The target is the CRISPR system Cms protein Csm2 from Pectinatus.

Target sequence: MAQSILDEAKQFFDKAMEMRKDRPIPALNTSKLRNFLNEVVTISNRVESLKAKRIQDNDDSNDLPQDLQNLVDFLDVKLMYQVGREENKWPRPLKKFYEAGNMAERINSAKQGIREYKRFADLMEAVVALHKYHGGSDK

Starting minibinder sequence: MLEKFEKIMDKMQIELGELKKKGDEKKFDEKAKELKSEIPDFPDYLINIFDFFVKQIKKNSPEYLEEVYNRLKEFLEEIKKDEQ

Backbone model:
Amino acid sequence: MAQSILDEAKQFFDKAMEMRKDRPIPALNTSKLRNFLNEVVTISNRVESLKAKRIQDNDDSNDLPQDLQNLVDFLDVKLMYQVGREENKWPRPLKKFYEAGNMAERINSAKQGIREYKRFADLMEAVVALHKYHGGSDK
Amino acid sequence: MLEKFEKIMDKMQIELGELKKKGDEKKFDEKAKELKSEIPDFPDYLINIFDFFVKQIKKNSPEYLEEVYNRLKEFLEEIKKDEQ
Repeated sequence: MAQSILDEAKQFFDKAMEMRKDRPIPALNTSKLRNFLNEVVTISNRVESLKAKRIQDNDDSNDLPQDLQNLVDFLDVKLMYQVGREENKWPRPLKKFYEAGNMAERINSAKQGIREYKRFADLMEAVVALHKYHGGSDK
Repeated sequence: MLEKFEKIMDKMQIELGELKKKGDEKKFDEKAKELKSEIPDFPDYLINIFDFFVKQIKKNSPEYLEEVYNRLKEFLEEIKKDEQ
């Protein structure tokens, strides 16, 4: 059945978070993801507003309207931009985050509906929390 | 390179925007291809941005294009800040 958010975030972290060789902390600096993560929250706020309005109207639709789907697609572009700017020098923690984390497929799934987006946003929050817990930098 | 990229994105907004409003999909696709050919050696991450916004203009109804353009403008400012 469905995996818990925390369990999925731990699996994501183990698979996709490059760790430094010299210390047991993430090599990824989340400052590189700041604009992406801010947009995840912005979309979440709009999705919550949409859900609240639909509940008020007795509408149980899970559909995301076109404009929200477009914003979710934009998340993938923001990530690919940051991955592409990462220098071709090993290690490449953003590339690992994106590719081993299967972010293109996760973002495409997130655009399929309100519930799908909320799970994606919760996953990102949990991954960021694990990053901080393990001593990761955001500067 | 960013100056040329910005010029091409500005052309895309104006020229593809007008073709989208006219509903001329064939000329839209031809112009998009022409504009893309002006940046053939740009890094993939910039080409991906171009391709993304072409798709956004193409698939959105004209009443949503202003929001698409605002997102493009904001993203270009983020890119400029990052590349300084």

All structures and effects described here are computed predictions rather than measurements, and real binding may differ.

The first candidate makes the substitutions F53R, K59E and F75N in the binder, and is expected to reduce affinity sharply. In the starting design, F53 rests on the target's F74, K59 forms a salt bridge with its D73, and F75 lies across its F74, V77, K78 and Y81. The candidate cannot be placed reliably on the target, but losing aromatic bulk while pointing an acid at D73 is a plausible cause. The starting design remains the baseline.

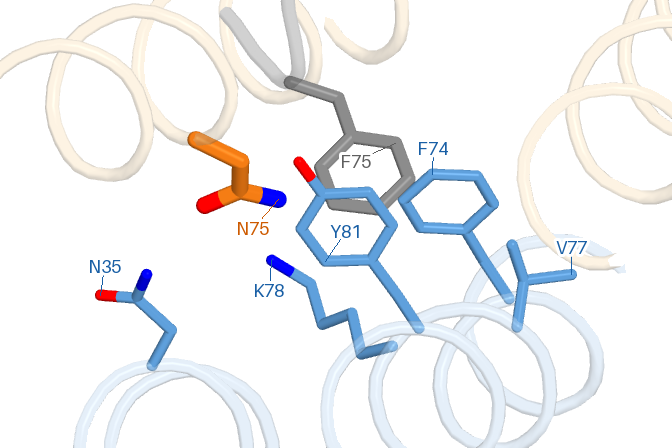
F75N near target F74, V77, K78 and Y81, with the old side chain in gray, the new one in orange and the target's residues in blue. Throughout, dashed lines are the polar contacts of just the one model drawn; some don't hold up in repeat predictions, and the text doesn't count them.

Q56M, R71K and L72M together are expected to enhance affinity greatly. M56 keeps its position's contact with target N70, K71 keeps the one with target L71, and both now reach target F74, as does M72. Surrounding that ring with flexible, nonpolar chain segments probably outweighs K71's proximity to the target's positively charged K78, though no single substitution can be credited. This becomes the baseline.

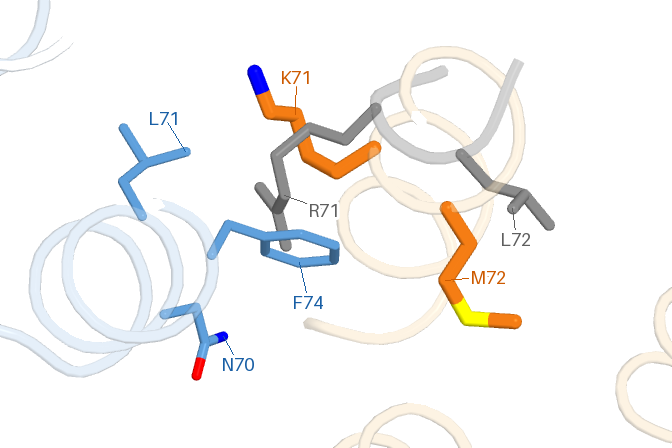
R71K and L72M beside target N70, L71 and F74.

Next come K59Y, Y64K and K71L, which are expected to reduce affinity substantially. Y59 gives up the salt bridge to target D73, and binder positions 56, 71 and 72 all let go of target F74. K64 gains a salt bridge to target D67 and binder F75 shifts onto F74, but apparently these do not compensate.

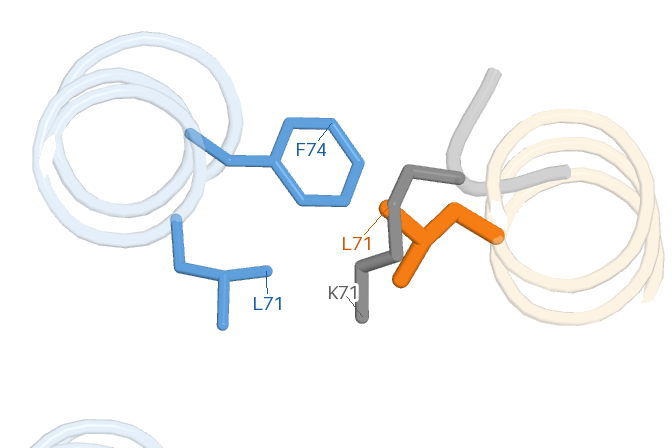
K71L with target L71 and F74.

With E67Y, I79Y and E83P, expected affinity falls steeply. Y67 trades a salt bridge with target R46 for contact with target L71, while Y79 stays against target Y81. Proline at 83 removes a hydrogen bond to Y81 and a salt bridge to target R85, and may also unsettle the end of the binder's fourth helix.

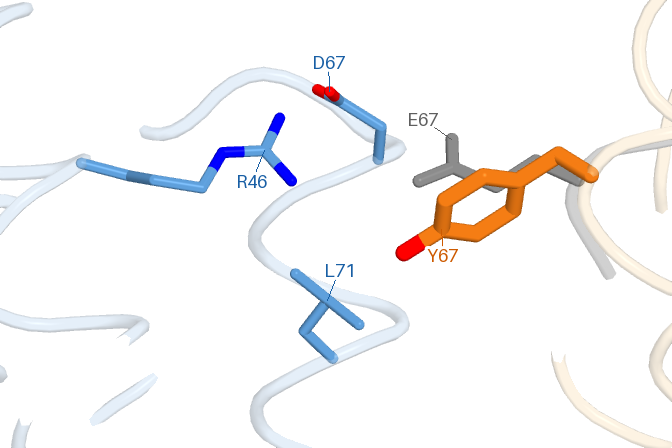
E67Y among target R46, D67 and L71.

Pairing F52A with Y64R is expected to reduce affinity greatly. F52, on the binder's third helix, covers target D73, F74 and V77, whereas alanine only grazes V77. R64 likewise makes little of the contact that tyrosine has with target Q66 and D67. Lost packing surface is the likely cost.

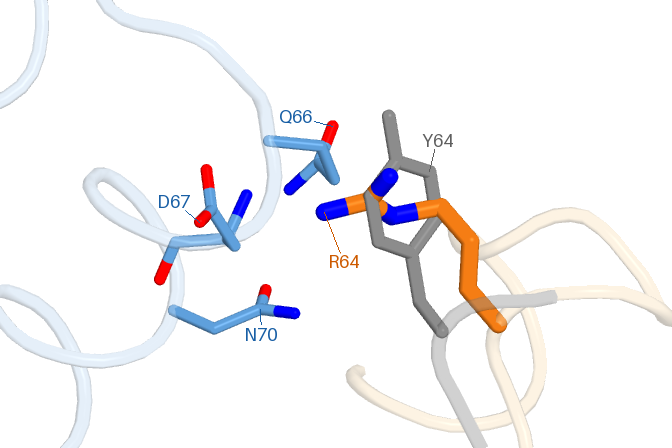
Y64R near target Q66, D67 and N70.

M9I with K71H is expected to leave affinity about unchanged. Position 9, on the binder's first helix, has no consistent contact with the target in either form. H71 lies against target L71 and F74 just as lysine does, suggesting that this packing does not specifically require lysine. Neither substitution is carried forward.

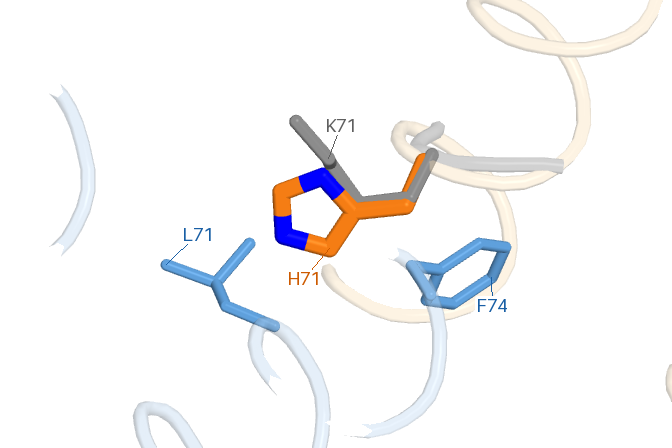
K71H beside target L71 and F74.

A candidate carrying N60S, K71R and D82E is expected to reduce affinity sharply. The shorter S60 loses the binder loop's hydrogen bond to target N70. R71 keeps its packing but brings its positive charge near target R46. E82 retains a hydrogen bond to target Q82 and a salt bridge to target R85, yet loses its hold on target Y81. Any of these could contribute.

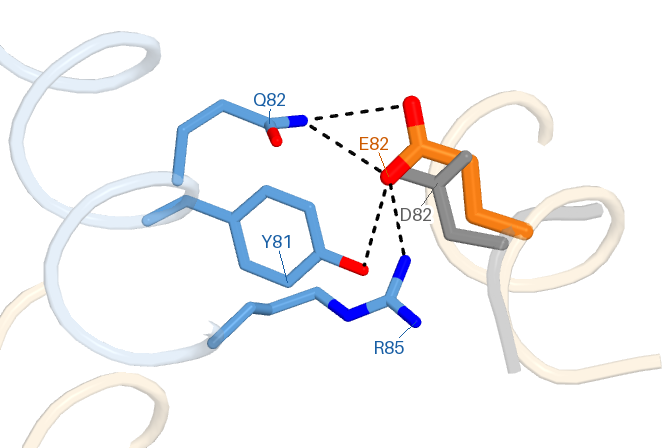
D82E with target Y81, Q82 and R85.

F52Y, Y64R and F75H are expected to reduce affinity by a wide margin. Y52 preserves its packing and adds a hydrogen bond to the backbone of target N70, so the trouble may lie elsewhere. H75 touches target F74 instead of spanning V77, K78 and Y81, and R64 only skims target D67. An added hydrogen bond does not guarantee a net gain.

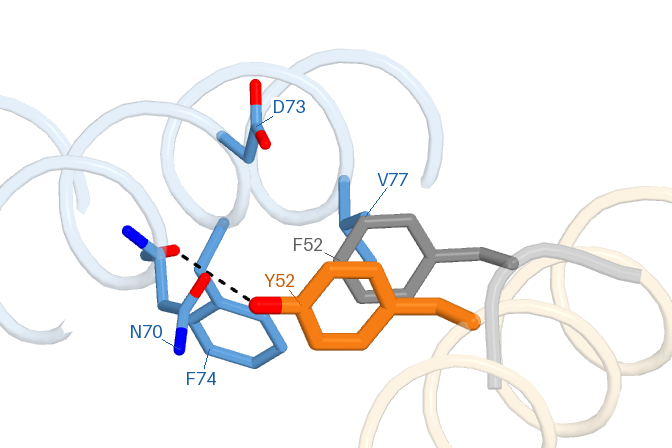
F52Y alongside target N70, D73, F74 and V77.

Combining M12A and E67S is expected to enhance affinity. Neither new side chain makes a lasting contact with the target. E67 has a salt bridge to target R46 but also sits near the negatively charged target D67, and serine removes both interactions. Relief of that repulsion may help, as may binder Y45 regaining contact with target R85, but the contacts do not settle the cause. Both substitutions join the baseline.

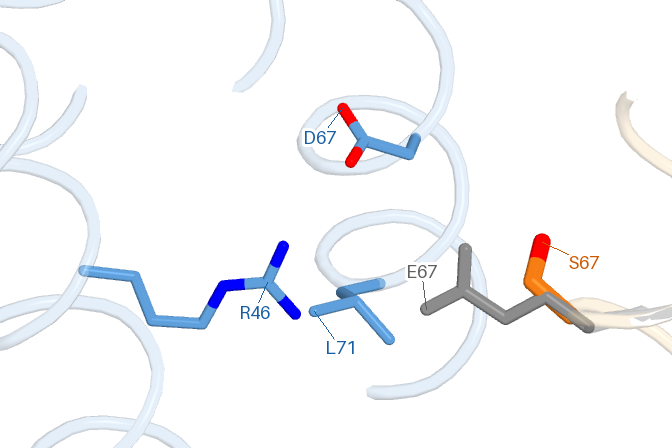
E67S near target R46, D67 and L71.

Against this baseline, M72W and D82V are expected to reduce affinity greatly. D82 hydrogen-bonds to target Y81 and Q82 and has a backbone hydrogen bond with target R85, while valine merely brushes Y81. The larger W72 reaches target V77 as well as F74, but binder F52 loses F74, which could reflect crowding.

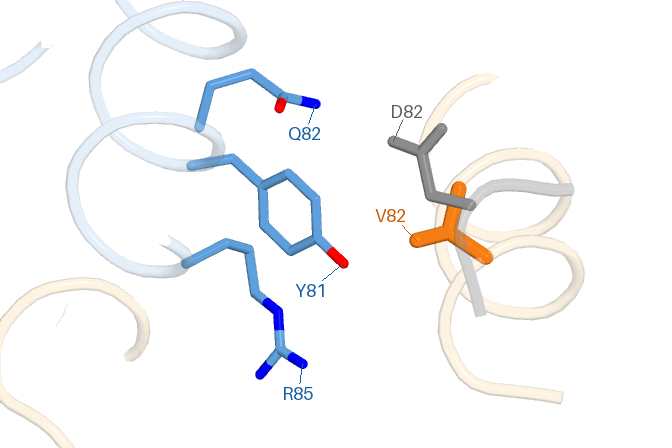
D82V beside target Y81, Q82 and R85.

Y64H plus E78T is expected to reduce affinity. Histidine maintains the contact with target Q66. Threonine, however, supplies neither E78's salt bridge to target K78 nor its contact with target N35, and the baseline's salt bridge between binder K71 and target E39 also disappears. The lost charge pairs seem the likelier explanation.

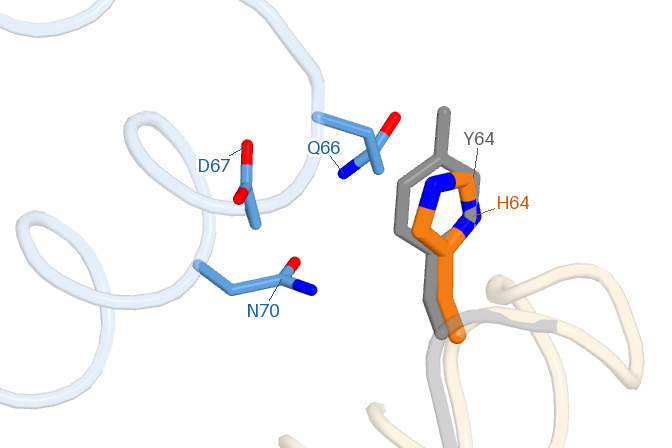
Y64H with target Q66, D67 and N70.

On the third helix, N48M and F52W are expected to reduce affinity. M48 gains packing against target V77 and M80, and W52 meets the same residues as phenylalanine, but binder M56 comes away from target F74. The bigger ring may disturb its neighbor, although the contacts offer no clear explanation.

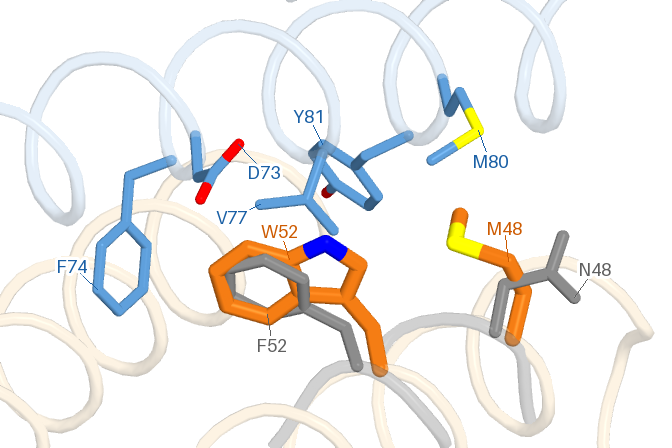
F52W and N48M among target D73, F74, V77, M80 and Y81.

Substituting Y45F and V68A is expected to reduce affinity substantially. Y45 lies against target Y81, G84 and R85, while phenylalanine, lacking only the hydroxyl, keeps just Y81. A68 loses valine's light touch on target N70 and F74, and binder I49 separates from Y81. Both substitutions trim very little, so the fit at one or both sites may be quite exact.

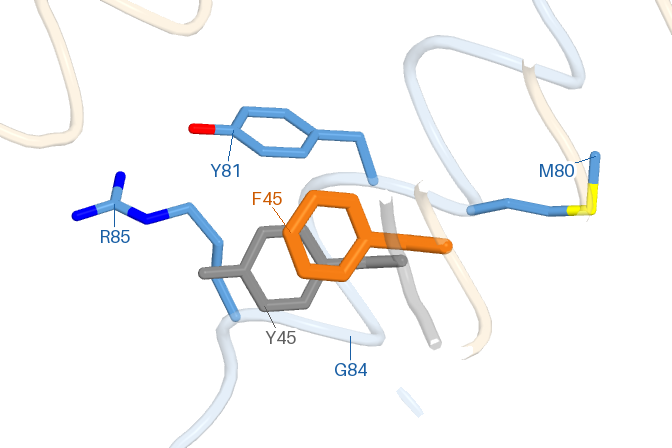
Y45F near target M80, Y81, G84 and R85.

M56W, I79F and D82W are expected to reduce affinity sharply. In the baseline, M56 fits against target N70, D73 and F74, while I79 and D82 both engage target Y81. No dependable bound arrangement emerges for the candidate, so its contacts are unknown. The rings may be too bulky, and tryptophan cannot accept hydrogen bonds as aspartate's side chain does.

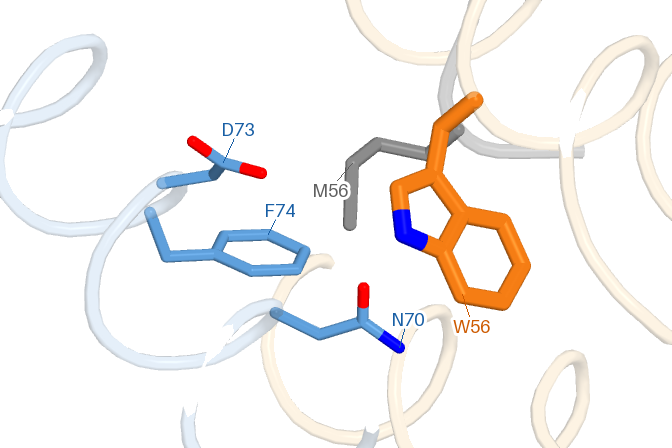
M56W laid onto the baseline's pose, beside target N70, D73 and F74.

F52L with E78A is expected to reduce affinity. Leucine keeps target V77 and picks up D76, but leaves D73 and F74. Alanine drops the contacts with target N35 and K78, and binder K59 loses its salt bridge to D73. New packing around target M80 appears insufficient to make up the difference.

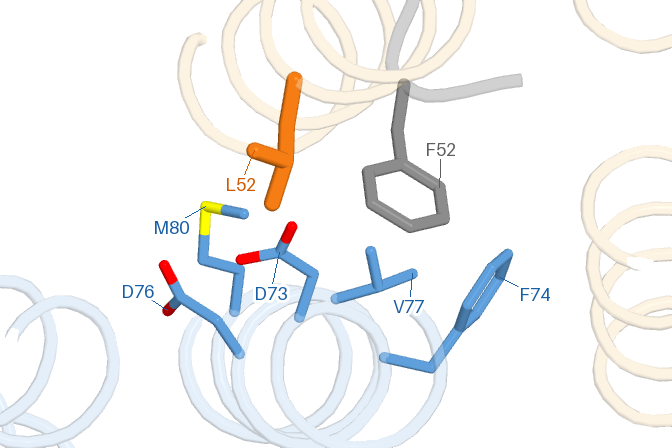
F52L among target D73, F74, D76, V77 and M80.

For K71F, F75L and D82E, the expectation is a large reduction in affinity. F71 still lies against target L71 and F74 but cannot form lysine's salt bridge to target E39. L75 scarcely reaches target V77 and K78, and both it and E82 lose target Y81. As in the earlier D82E candidate, keeping the charge does not preserve aspartate's contacts.

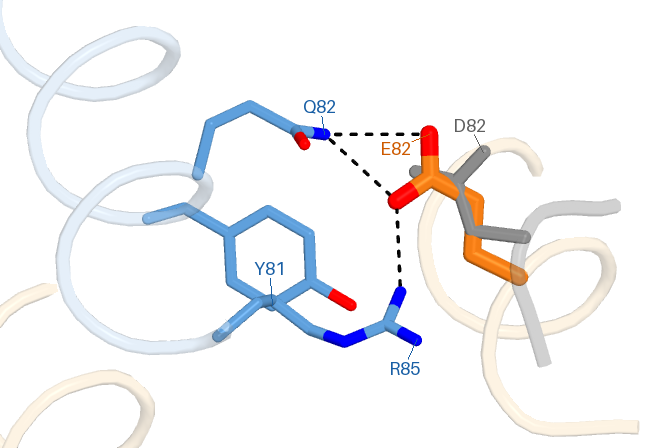
D82E alongside target Y81, Q82 and R85.

F52L, E78D and I79M are expected to reduce affinity. L52 again misses target F74, while M79 stays on target Y81. D78 has glutamate's charge but no stable contact with target N35 or K78, probably because it is too short. The baseline stands.

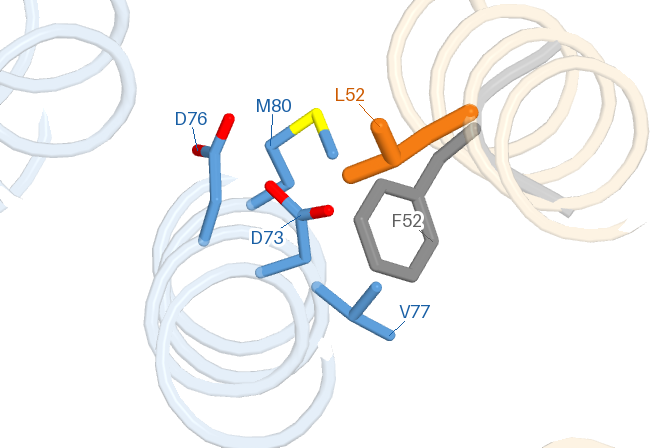
F52L near target D73, D76, V77 and M80, with the baseline binder laid onto the candidate's pose.

The best design overall carries M12A, Q56M, E67S, R71K and L72M, and its predicted affinity is far higher than that of the starting design.

Final sequence: MLEKFEKIMDKAQIELGELKKKGDEKKFDEKAKELKSEIPDFPDYLINIFDFFVKMIKKNSPEYLESVYNKMKEFLEEIKKDEQ

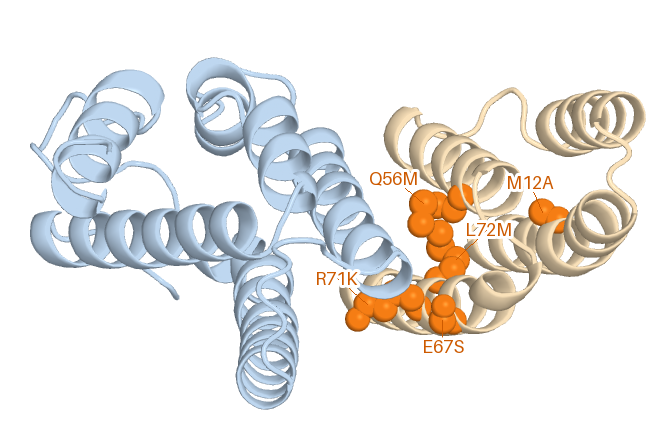
The final complex, with the target in pale blue, the binder in pale orange and side chains that differ from the start as orange spheres.

The predictions favor a binder whose third and fourth helices cover the target's F74, V77 and Y81. Around F74, they favor phenylalanine at binder position 52, flexible methionines at 56 and 72, and lysine at 71, where histidine also appears tolerated. Around Y81, they favor tyrosine at 45 and phenylalanine at 75, supported by isoleucines at 49 and 79.

The favored polar contacts seem to depend on length as well as charge. Binder K59 pairs with target D73, binder N60 with target N70, and binder E83 with target Y81 and R85. Position 78 does best with the longer glutamate to reach target K78, whereas position 82 does best with the shorter aspartate to engage target Y81, Q82 and R85 together. Near target Q66 and D67, the preferred design has tyrosine at 64 and a small, neutral serine at 67.

The predictions argue against shrinking the interface aromatics, crowding positions 52, 56 or 72 with tryptophan, and giving up the polar contacts at the binder's C-terminal end. Because every candidate changes several residues at once, these preferences for individual positions remain inferences.